Q: How does a binder grip a site made of a tryptophan, a cysteine, a pair of prolines and a glycine-containing loop, with arginines alongside? This mix of nonpolar surface and positive charge belongs to a protein-disulfide reductase from Rhabditida.

The target: MLLQRLAPSLQFTARRMASVFSGVPLKRNGGGSEDSSKLSNKVVGVYFSAHWCPPCRNFTPILKDFYDEISDDDFEIVFVSLDRSEGDLNTYLKEAHGKWLYVPFGDKNIESLSEKFGVSGIPALIILKPDGTVITKEGRAAVQSKPPKAALSSWKA

The starting minibinder, 82 residues long: EPIYISIEEMDELLDRNKERFKEKRPGISMDEAIQKIKDHFRSQGKENPDLKEVEDWFVYYVYMGTGNSQLGFDIFEEVMAE

In silico complex, binder last:
């Protein structure tokens, strides 16, 4: 059956993306906990940011507008906060962020994800293929220079 | 509640601490970072910058130079205790 032929490829993609976020708790801004399996078959932007970071505060609304245009089932953001308190994280989410996913404050994976993607500055936006491999570490530049649908199409290619 | 400082106090605060960064991370141009902070607030035309925003820019440049935002907060808190 045609569905069986597609399922193995989807399973590989889901397993690889789940490996990137394996054991990483995720919450939705304005919602509750969600399982990382919901990242299957999506292009994922891993967004490293903090409320104390003035360039981040300028970029986040731009990313929100970008996300809102393509947020249906094809693109998701996982925000990884470098804020120093849960209060600062919550303020930042409320004031500036879209309704995307984030890693809860204090989780050990914040540091390990930063190391995994070689994050040396913020804001940083790392774009992952559905299989969890890195498309680009220059997602911020793409968000600021391309229409959202064009950027997403190029990442899916 | 915002805490405000004068531009002159901001300049003095920033200049007093730039050598501490050079000691911890040789080769980072903290002179350029401090000048960028001063230029930012002067370009806004504000006589009394919001101290929290000065702290945020300071922490940002410390993070960009060291990977350690807590170091920036720690230094700034020490300065403000004086």
């Amino acid at each position: 059956m045609l569905l069986q032929r597609l399922a193995p490829s989807l399973q590989f993609t889901a397993r690889r993306m789940a490996s990137v976020f394996s054991g990483v708790p995720l919450k939705r801004n304005g919602g509750g906990s969600e399982d990382s399996s919901k990242l299957s078959n999506k292009v994922v932007g891993v967004y490293f940011s903090a409320h104390w970071c003035p360039p981040c505060r300028n970029f986040t609304p731009i990313l929100k507008d970008f996300y809102d245009e393509i947020s249906d089932d094809d693109f998701e953001i996982v925000f990884v906060s470098l804020d120093r308190s849960e209060g600062d994280l919550n303020t930042y989410l409320k004031e500036a962020h879209g309704k995307w996913l984030y890693v809860p404050f204090g989780d050990k994976n914040i540091e390990s994800l930063s190391e995994k993607f070689g994050v040396s500055g913020i804001p940083a936006l790392i774009i992952l293929k559905p299989d969890g491999t890195v498309i680009t570490k220059e997602g911020r530049a793409a968000v600021q220079s391309k229409p959202p649908k064009a950027a997403l199409s190029s990442w899916k290619a | 509640e915002p805490i405000y400082i004068s531009i002159e106090e901001m300049d003095e605060l920033l200049d007093r601490n730039k050598e501490r960064f050079k000691e911890k991370r040789p080769g980072i141009s903290m002179d350029e970072a401090i000048q960028k902070i001063k230029d930012h607030f002067r370009s806004q035309g504000k006589e009394n910058p919001d101290l929290k925003e000065v702290e945020d820019w300071f922490v940002y440049y410390v993070y960009m130079g060291t990977g350690n935002s807590q170091l920036g907060f720690d230094i700034f808190e020490e300065v403000m205790a004086e």

A: The binder meets the site with its third and fourth helices. The structures and binding effects described here are model predictions, and experiments might show something different.

Q: In helix 3, binder Tyr60 lies against target Trp52, Cys53, Pro54 and Pro55. In helix 4, Phe73 touches target Trp52 and Arg84. What do Tyr60→Met and Phe73→Glu do?

A: Predicted affinity falls sharply, and the mutant has no reliable placement on the target. Losing both rings probably removes important packing, though their separate shares are unknown.

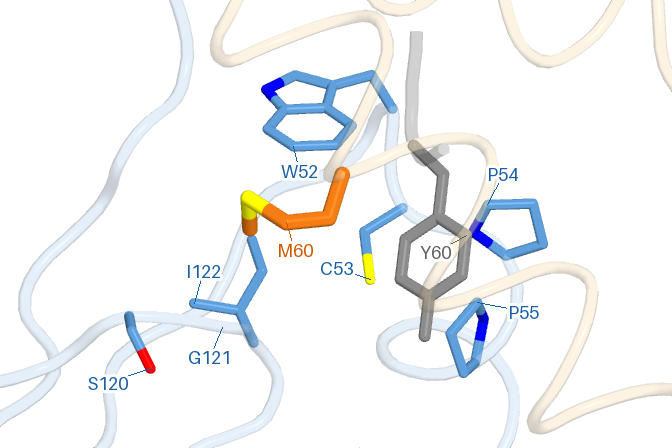
Tyr60→Met near target Trp52, Cys53, Pro54 and Pro55, with the old side chain gray, the new one orange and target residues blue. The close-ups each come from a single predicted structure, whose polar contacts are dashed; the text counts only contacts that most of the models share.

Q: Binder Tyr63 touches target Trp52, Leu82, Gly121 and Ile122. What about Tyr63→Glu, with Tyr60→Gln over the target prolines?

A: The pair is predicted to be strongly deleterious. No convincing complex forms, perhaps because polar, flexible chains are poor substitutes for rings on this largely nonpolar surface.

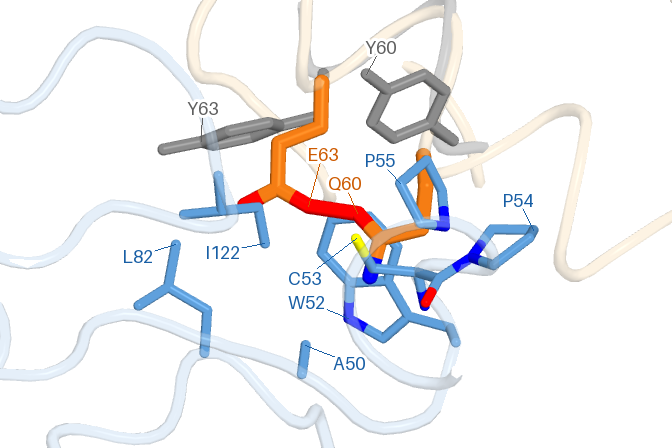
Tyr60→Gln and Tyr63→Glu, overlaid on the earlier pose, near target Trp52, Pro54 and Leu82.

Q: And Tyr60→Ile at those prolines, with Phe73→Gln beside target Trp52 and Arg84?

A: This is a far poorer predicted binder, with an uncertain position. Isoleucine is hydrophobic but may lack the reach, and glutamine gives up another aromatic face.

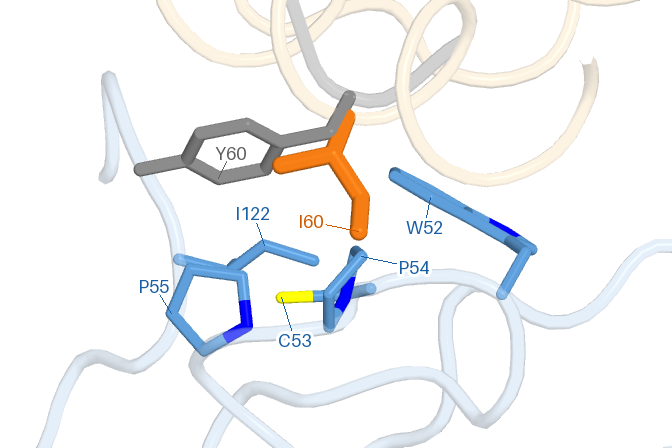
Tyr60→Ile, overlaid on the earlier pose, near target Trp52, Pro54 and Pro55.

Q: Binder Asp56 touches target Trp52 and Pro54 and forms a salt bridge with Arg57, while binder Trp57 covers both prolines. What about Asp56→Ile and Trp57→Ile, plus Phe73→His beside target Arg84?

A: Predicted affinity falls steeply, and no bound arrangement is dependable. Removing a charge pair along with broad ring surfaces could explain it, but no single edit can be blamed.

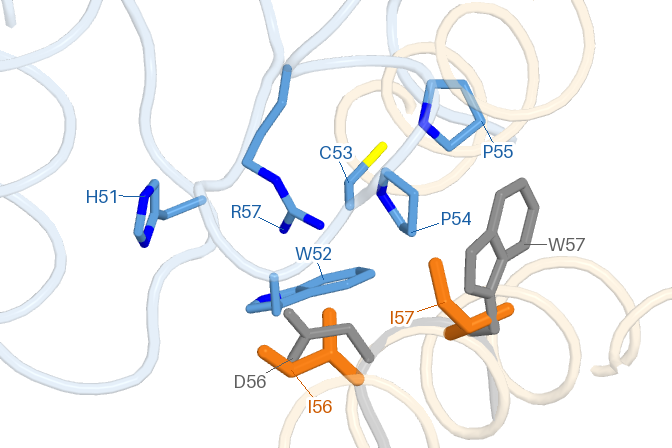
Asp56→Ile and Trp57→Ile, overlaid on the earlier pose, near target Pro54, Pro55 and Arg57.

Q: Binder Met64 rests on target Gly121. How does Met64→Gln fare with Phe73→Trp, beside target Trp52 and Arg84?

A: The mutant is a poorer predicted binder. Trp73 keeps the same partners, while Gln64 only grazes target Ser120, Gly121 and Ile122. Looser packing on that loop may contribute, as may the larger ring.

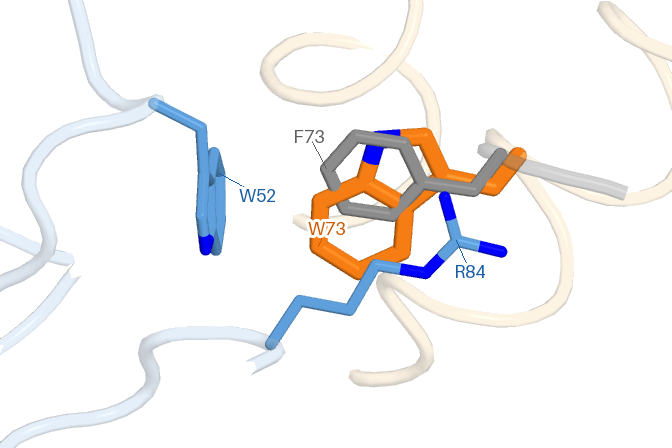
Phe73→Trp beside target Trp52 and Arg84.

Q: Suppose the edits are Trp57→Asp at the target prolines and Met64→Ser at target Gly121?

A: They are predicted to be highly deleterious, leaving the binder without a clear seat. Both new side chains are short and polar, so they probably cover much less of the site.

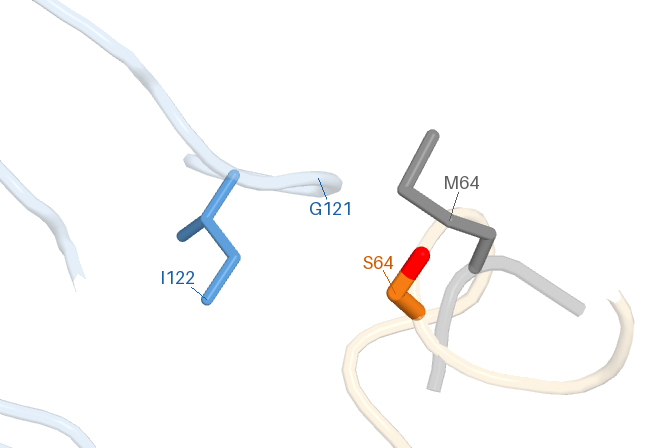
Met64→Ser near target Gly121 and Ile122.

Q: What happens with Tyr60→Val over the target prolines and Phe73→Trp against target Trp52?

A: There is a large fall in predicted affinity, and the complex is poorly defined. A bigger ring at position 73 apparently cannot make up for a small, branched residue at 60.

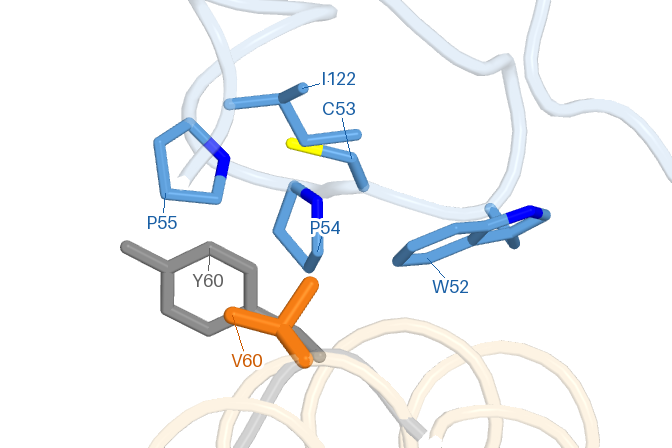
Tyr60→Val, overlaid on the earlier pose, near target Cys53, Pro54 and Pro55.

Q: Binder Glu77 forms a salt bridge with target Arg84. What about Glu77→Phe with Tyr60→His, where tyrosine spans target Trp52 through Pro55?

A: Predicted affinity falls. His60 keeps the prolines but loses target Trp52 and Cys53, Phe77 finds no lasting partner, and binder Met64 leaves target Gly121. The smaller ring may preserve part of tyrosine's role.

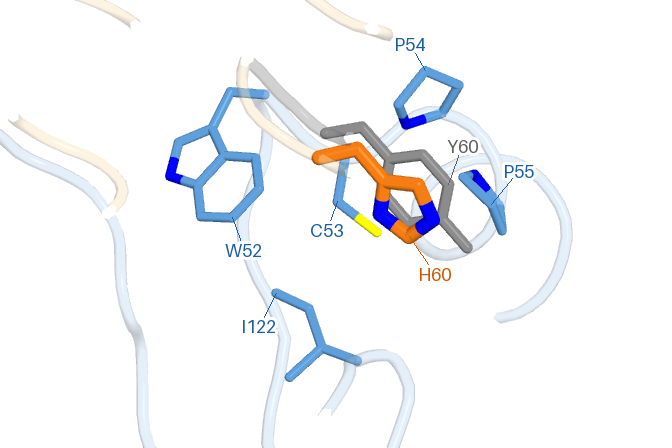
Tyr60→His near target Trp52, Cys53, Pro54 and Pro55.

Q: Binder Pro49, in strand 2, and Gly65, in helix 3, make no consistent target contact. What do Pro49→Val and Gly65→Leu do?

A: They are predicted to be beneficial, and this mutant becomes the current lead. Neither new residue engages the target, and binder Tyr60 loses its contact with target Trp52, so contacts do not explain the gain. Replacing a helical glycine might steady the fold.

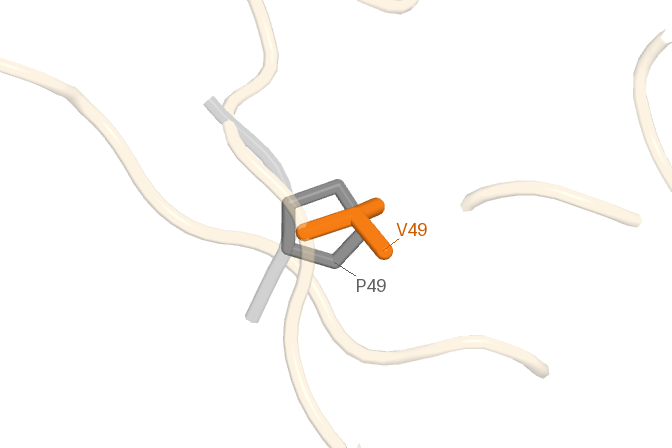
Pro49→Val, with no target residue close enough to draw.

Q: On that lead, what about Tyr63→Ile, where the ring joins target Trp52, Leu82, Gly121 and Ile122, with Phe73→Trp beside target Trp52 and Arg84?

A: The result is a much poorer predicted binder. Trp73 keeps its partners, but Ile63 reaches only target Trp52, which binder Ser69 no longer touches. Isoleucine seems too short to span this patch.

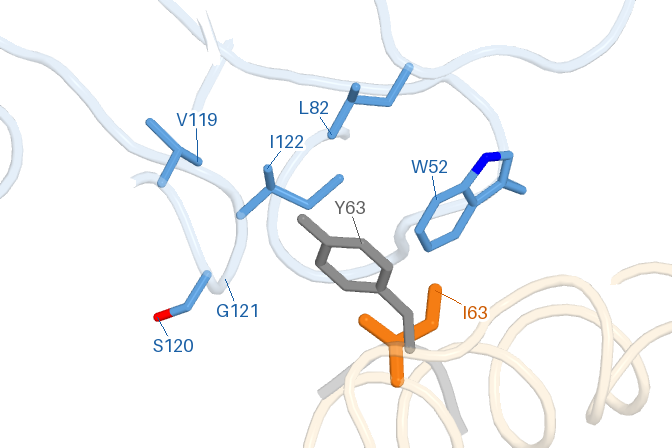
Tyr63→Ile near target Trp52, Leu82, Gly121 and Ile122.

Q: Binder Gln35 and Arg42, in helix 2, and Asp50, in strand 2, lie outside the interface. How do Gln35→Glu, Arg42→Tyr and Asp50→Leu fare?

A: Predicted affinity rises greatly, and all three edits join the current lead. None makes a persistent target contact, and binder Glu77 loses its salt bridge to target Arg84. The contacts offer no explanation, though an effect on the binder's own fold is possible.

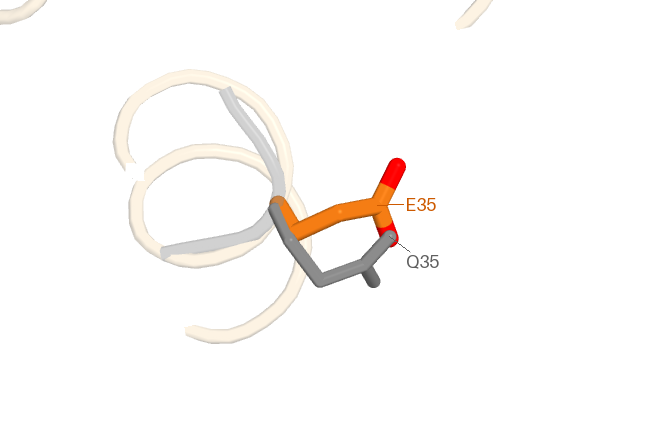
Gln35→Glu, with no target residue near enough to show.

Q: Binder Asp56 pairs with target Arg57, and binder Ser69, in helix 4, touches target Trp52. What about Asp56→Gly with Ser69→Ala?

A: This is predicted to be strongly deleterious. Ala69 keeps its contact, but Gly56 has no salt bridge and only brushes target Trp52 and Pro54. Binder Tyr60 also leaves target Pro54, and Met64 leaves target Gly121. Glycine probably costs both charge pairing and helix stability.

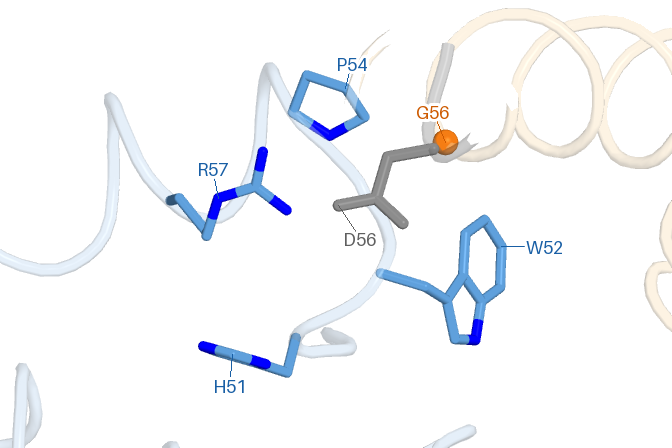
Asp56→Gly near target Trp52, Pro54 and Arg57.

Q: And Trp57→Tyr, over target Pro54 and Pro55, with Ser69→Pro at target Trp52?

A: That makes a poorer predicted binder. Pro69 still meets the tryptophan, but Tyr57 reaches only target Pro54, which binder Asp56 stops touching. The smaller ring may cover too little, and proline may strain helix 4.

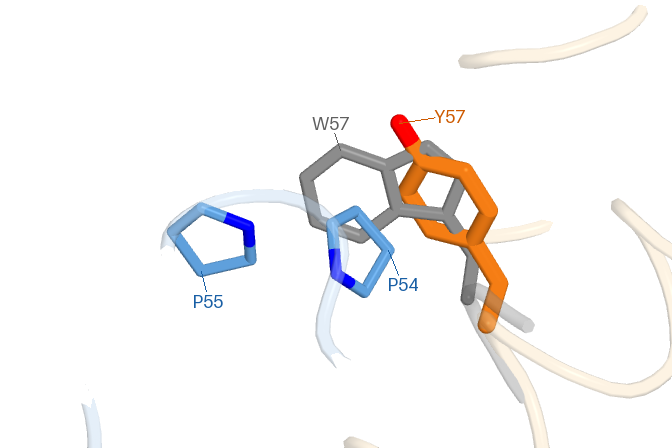
Trp57→Tyr beside target Pro54 and Pro55.

Q: What follows from Met10→Phe, off the interface in helix 1, together with Met64→Gln at target Gly121 and Ser69→Ala at target Trp52?

A: Predicted affinity falls a long way. Ala69 holds its contact, while Phe10 and Gln64 make no stable ones. Binder Tyr60 gains a hydrogen bond to the backbone of target Ile122, but lost methionine packing or a disturbed fold may outweigh it.

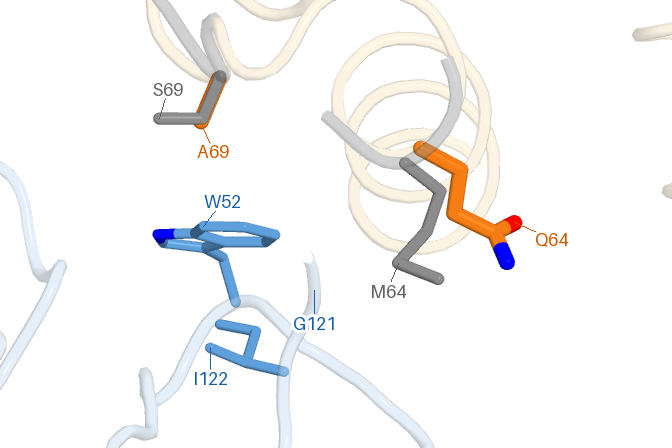
Ser69→Ala and Met64→Gln near target Trp52, Gly121 and Ile122.

Q: Binder Tyr60 now rests on target Cys53, Pro54 and Pro55. What about Tyr60→Ser, with Phe73→Tyr beside target Trp52 and Arg84?

A: The combination is predicted to be severely deleterious, with no trustworthy bound position. Serine is probably too small to cover the prolines, although the added hydroxyl at 73 could also matter.

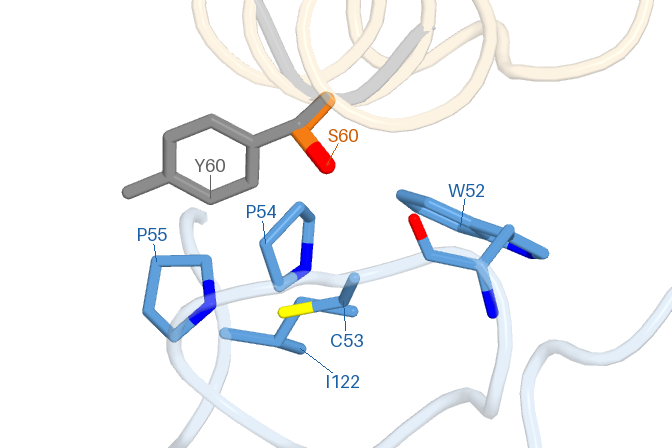
Tyr60→Ser, overlaid on the earlier pose, near target Cys53, Pro54 and Pro55.

Q: How about Met64→Tyr at target Gly121, with Phe73→Trp at target Trp52 and Arg84?

A: This mutant is a far poorer predicted binder. Trp73 retains both partners, but Tyr64 does not settle on the target. A rigid ring may fit that loop less well than flexible methionine.

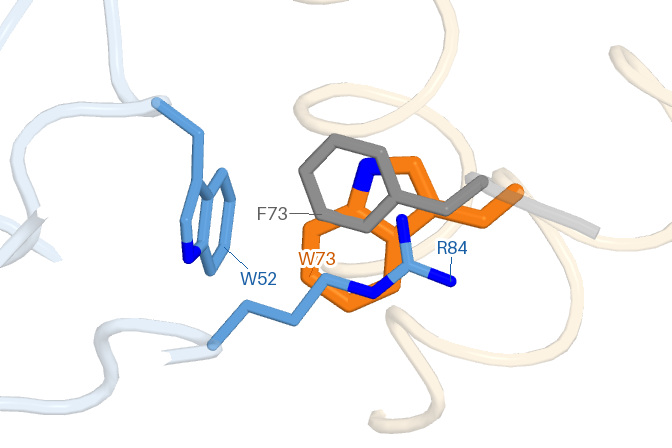
Phe73→Trp next to target Trp52 and Arg84.

Q: In the current lead, binder Glu53 and Asp56 both pair with target Arg57. What do Glu53→Lys and Asp56→Glu do, along with Phe73→His beside target Trp52?

A: Predicted affinity falls sharply, and the binder's placement becomes uncertain. Lysine may repel the arginine, glutamate may be too long, and histidine offers less nonpolar surface.

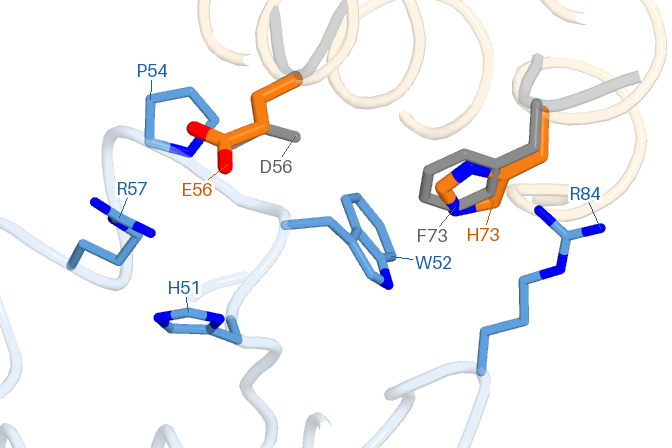
Asp56→Glu and Phe73→His near target Trp52, Arg57 and Arg84.

Q: And Glu53→His at that salt bridge, with Phe73→Val at target Trp52 and Arg84?

A: These edits are predicted to be deleterious. His53 loses the bridge, and Val73 merely skims target Arg84. Binder Ser69 now hydrogen-bonds to that arginine, Gln70 leans on it, and Tyr60 regains target Trp52, which may partly offset the losses.

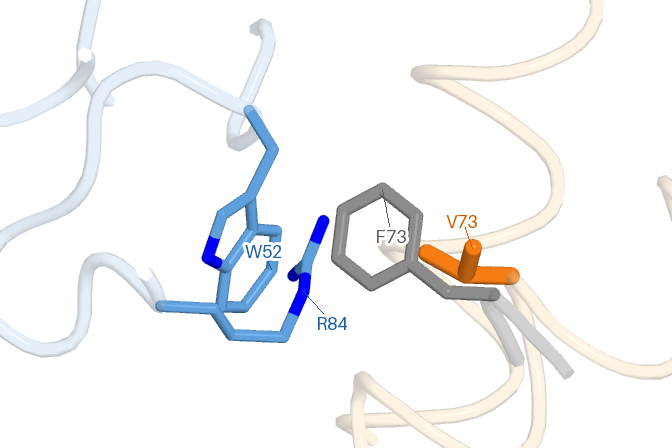
Phe73→Val near target Trp52 and Arg84.

Q: Binder Ile3 sits in a loop with no regular target contact. What about Ile3→Val, with Ser69→Ala at target Trp52?

A: The pair is predicted to be neutral, so the current lead stays. Ala69 still touches the tryptophan, suggesting that the hydroxyl is dispensable and that the earlier Ala69 mutants suffer from their other edits.

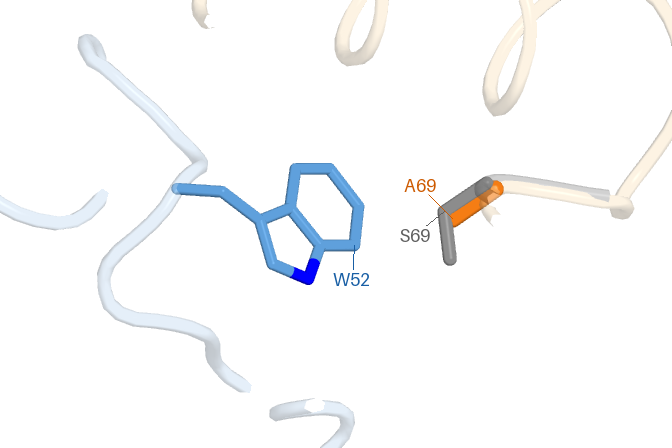
Ser69→Ala beside target Trp52.

Q: Which design is best overall?

A: The one carrying Gln35→Glu, Arg42→Tyr, Pro49→Val, Asp50→Leu and Gly65→Leu. It is a far better predicted binder than the start, with a confidently modelled interface.

Its sequence: EPIYISIEEMDELLDRNKERFKEKRPGISMDEAIEKIKDHFYSQGKENVLLKEVEDWFVYYVYMLTGNSQLGFDIFEEVMAE

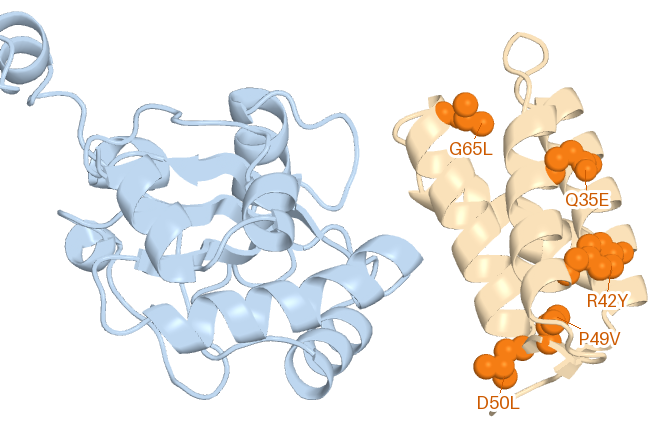
The final complex, with the target pale blue, the binder pale orange and side chains that differ from the start as orange spheres.

Q: What does this target want from a binder?

A: The predictions favor broad aromatic side chains on helix 3: Trp57 and Tyr60 over the target prolines, and Tyr63 reaching from target Trp52 to Leu82, Gly121 and Ile122. Flexible Met64 suits target Gly121. Binder Val59, Phe73 and a small residue at 69 surround target Trp52, while acidic Glu53 and Asp56 pair with target Arg57.

They disfavor shrinking those rings or making them polar, removing those acids, replacing Met64, and putting glycine or proline into the contact helices. Enlarging Phe73 shows no benefit either. Because the edits come in groups, each of these preferences is an inference. The predicted gains come from keeping the contact residues and changing positions outside the interface.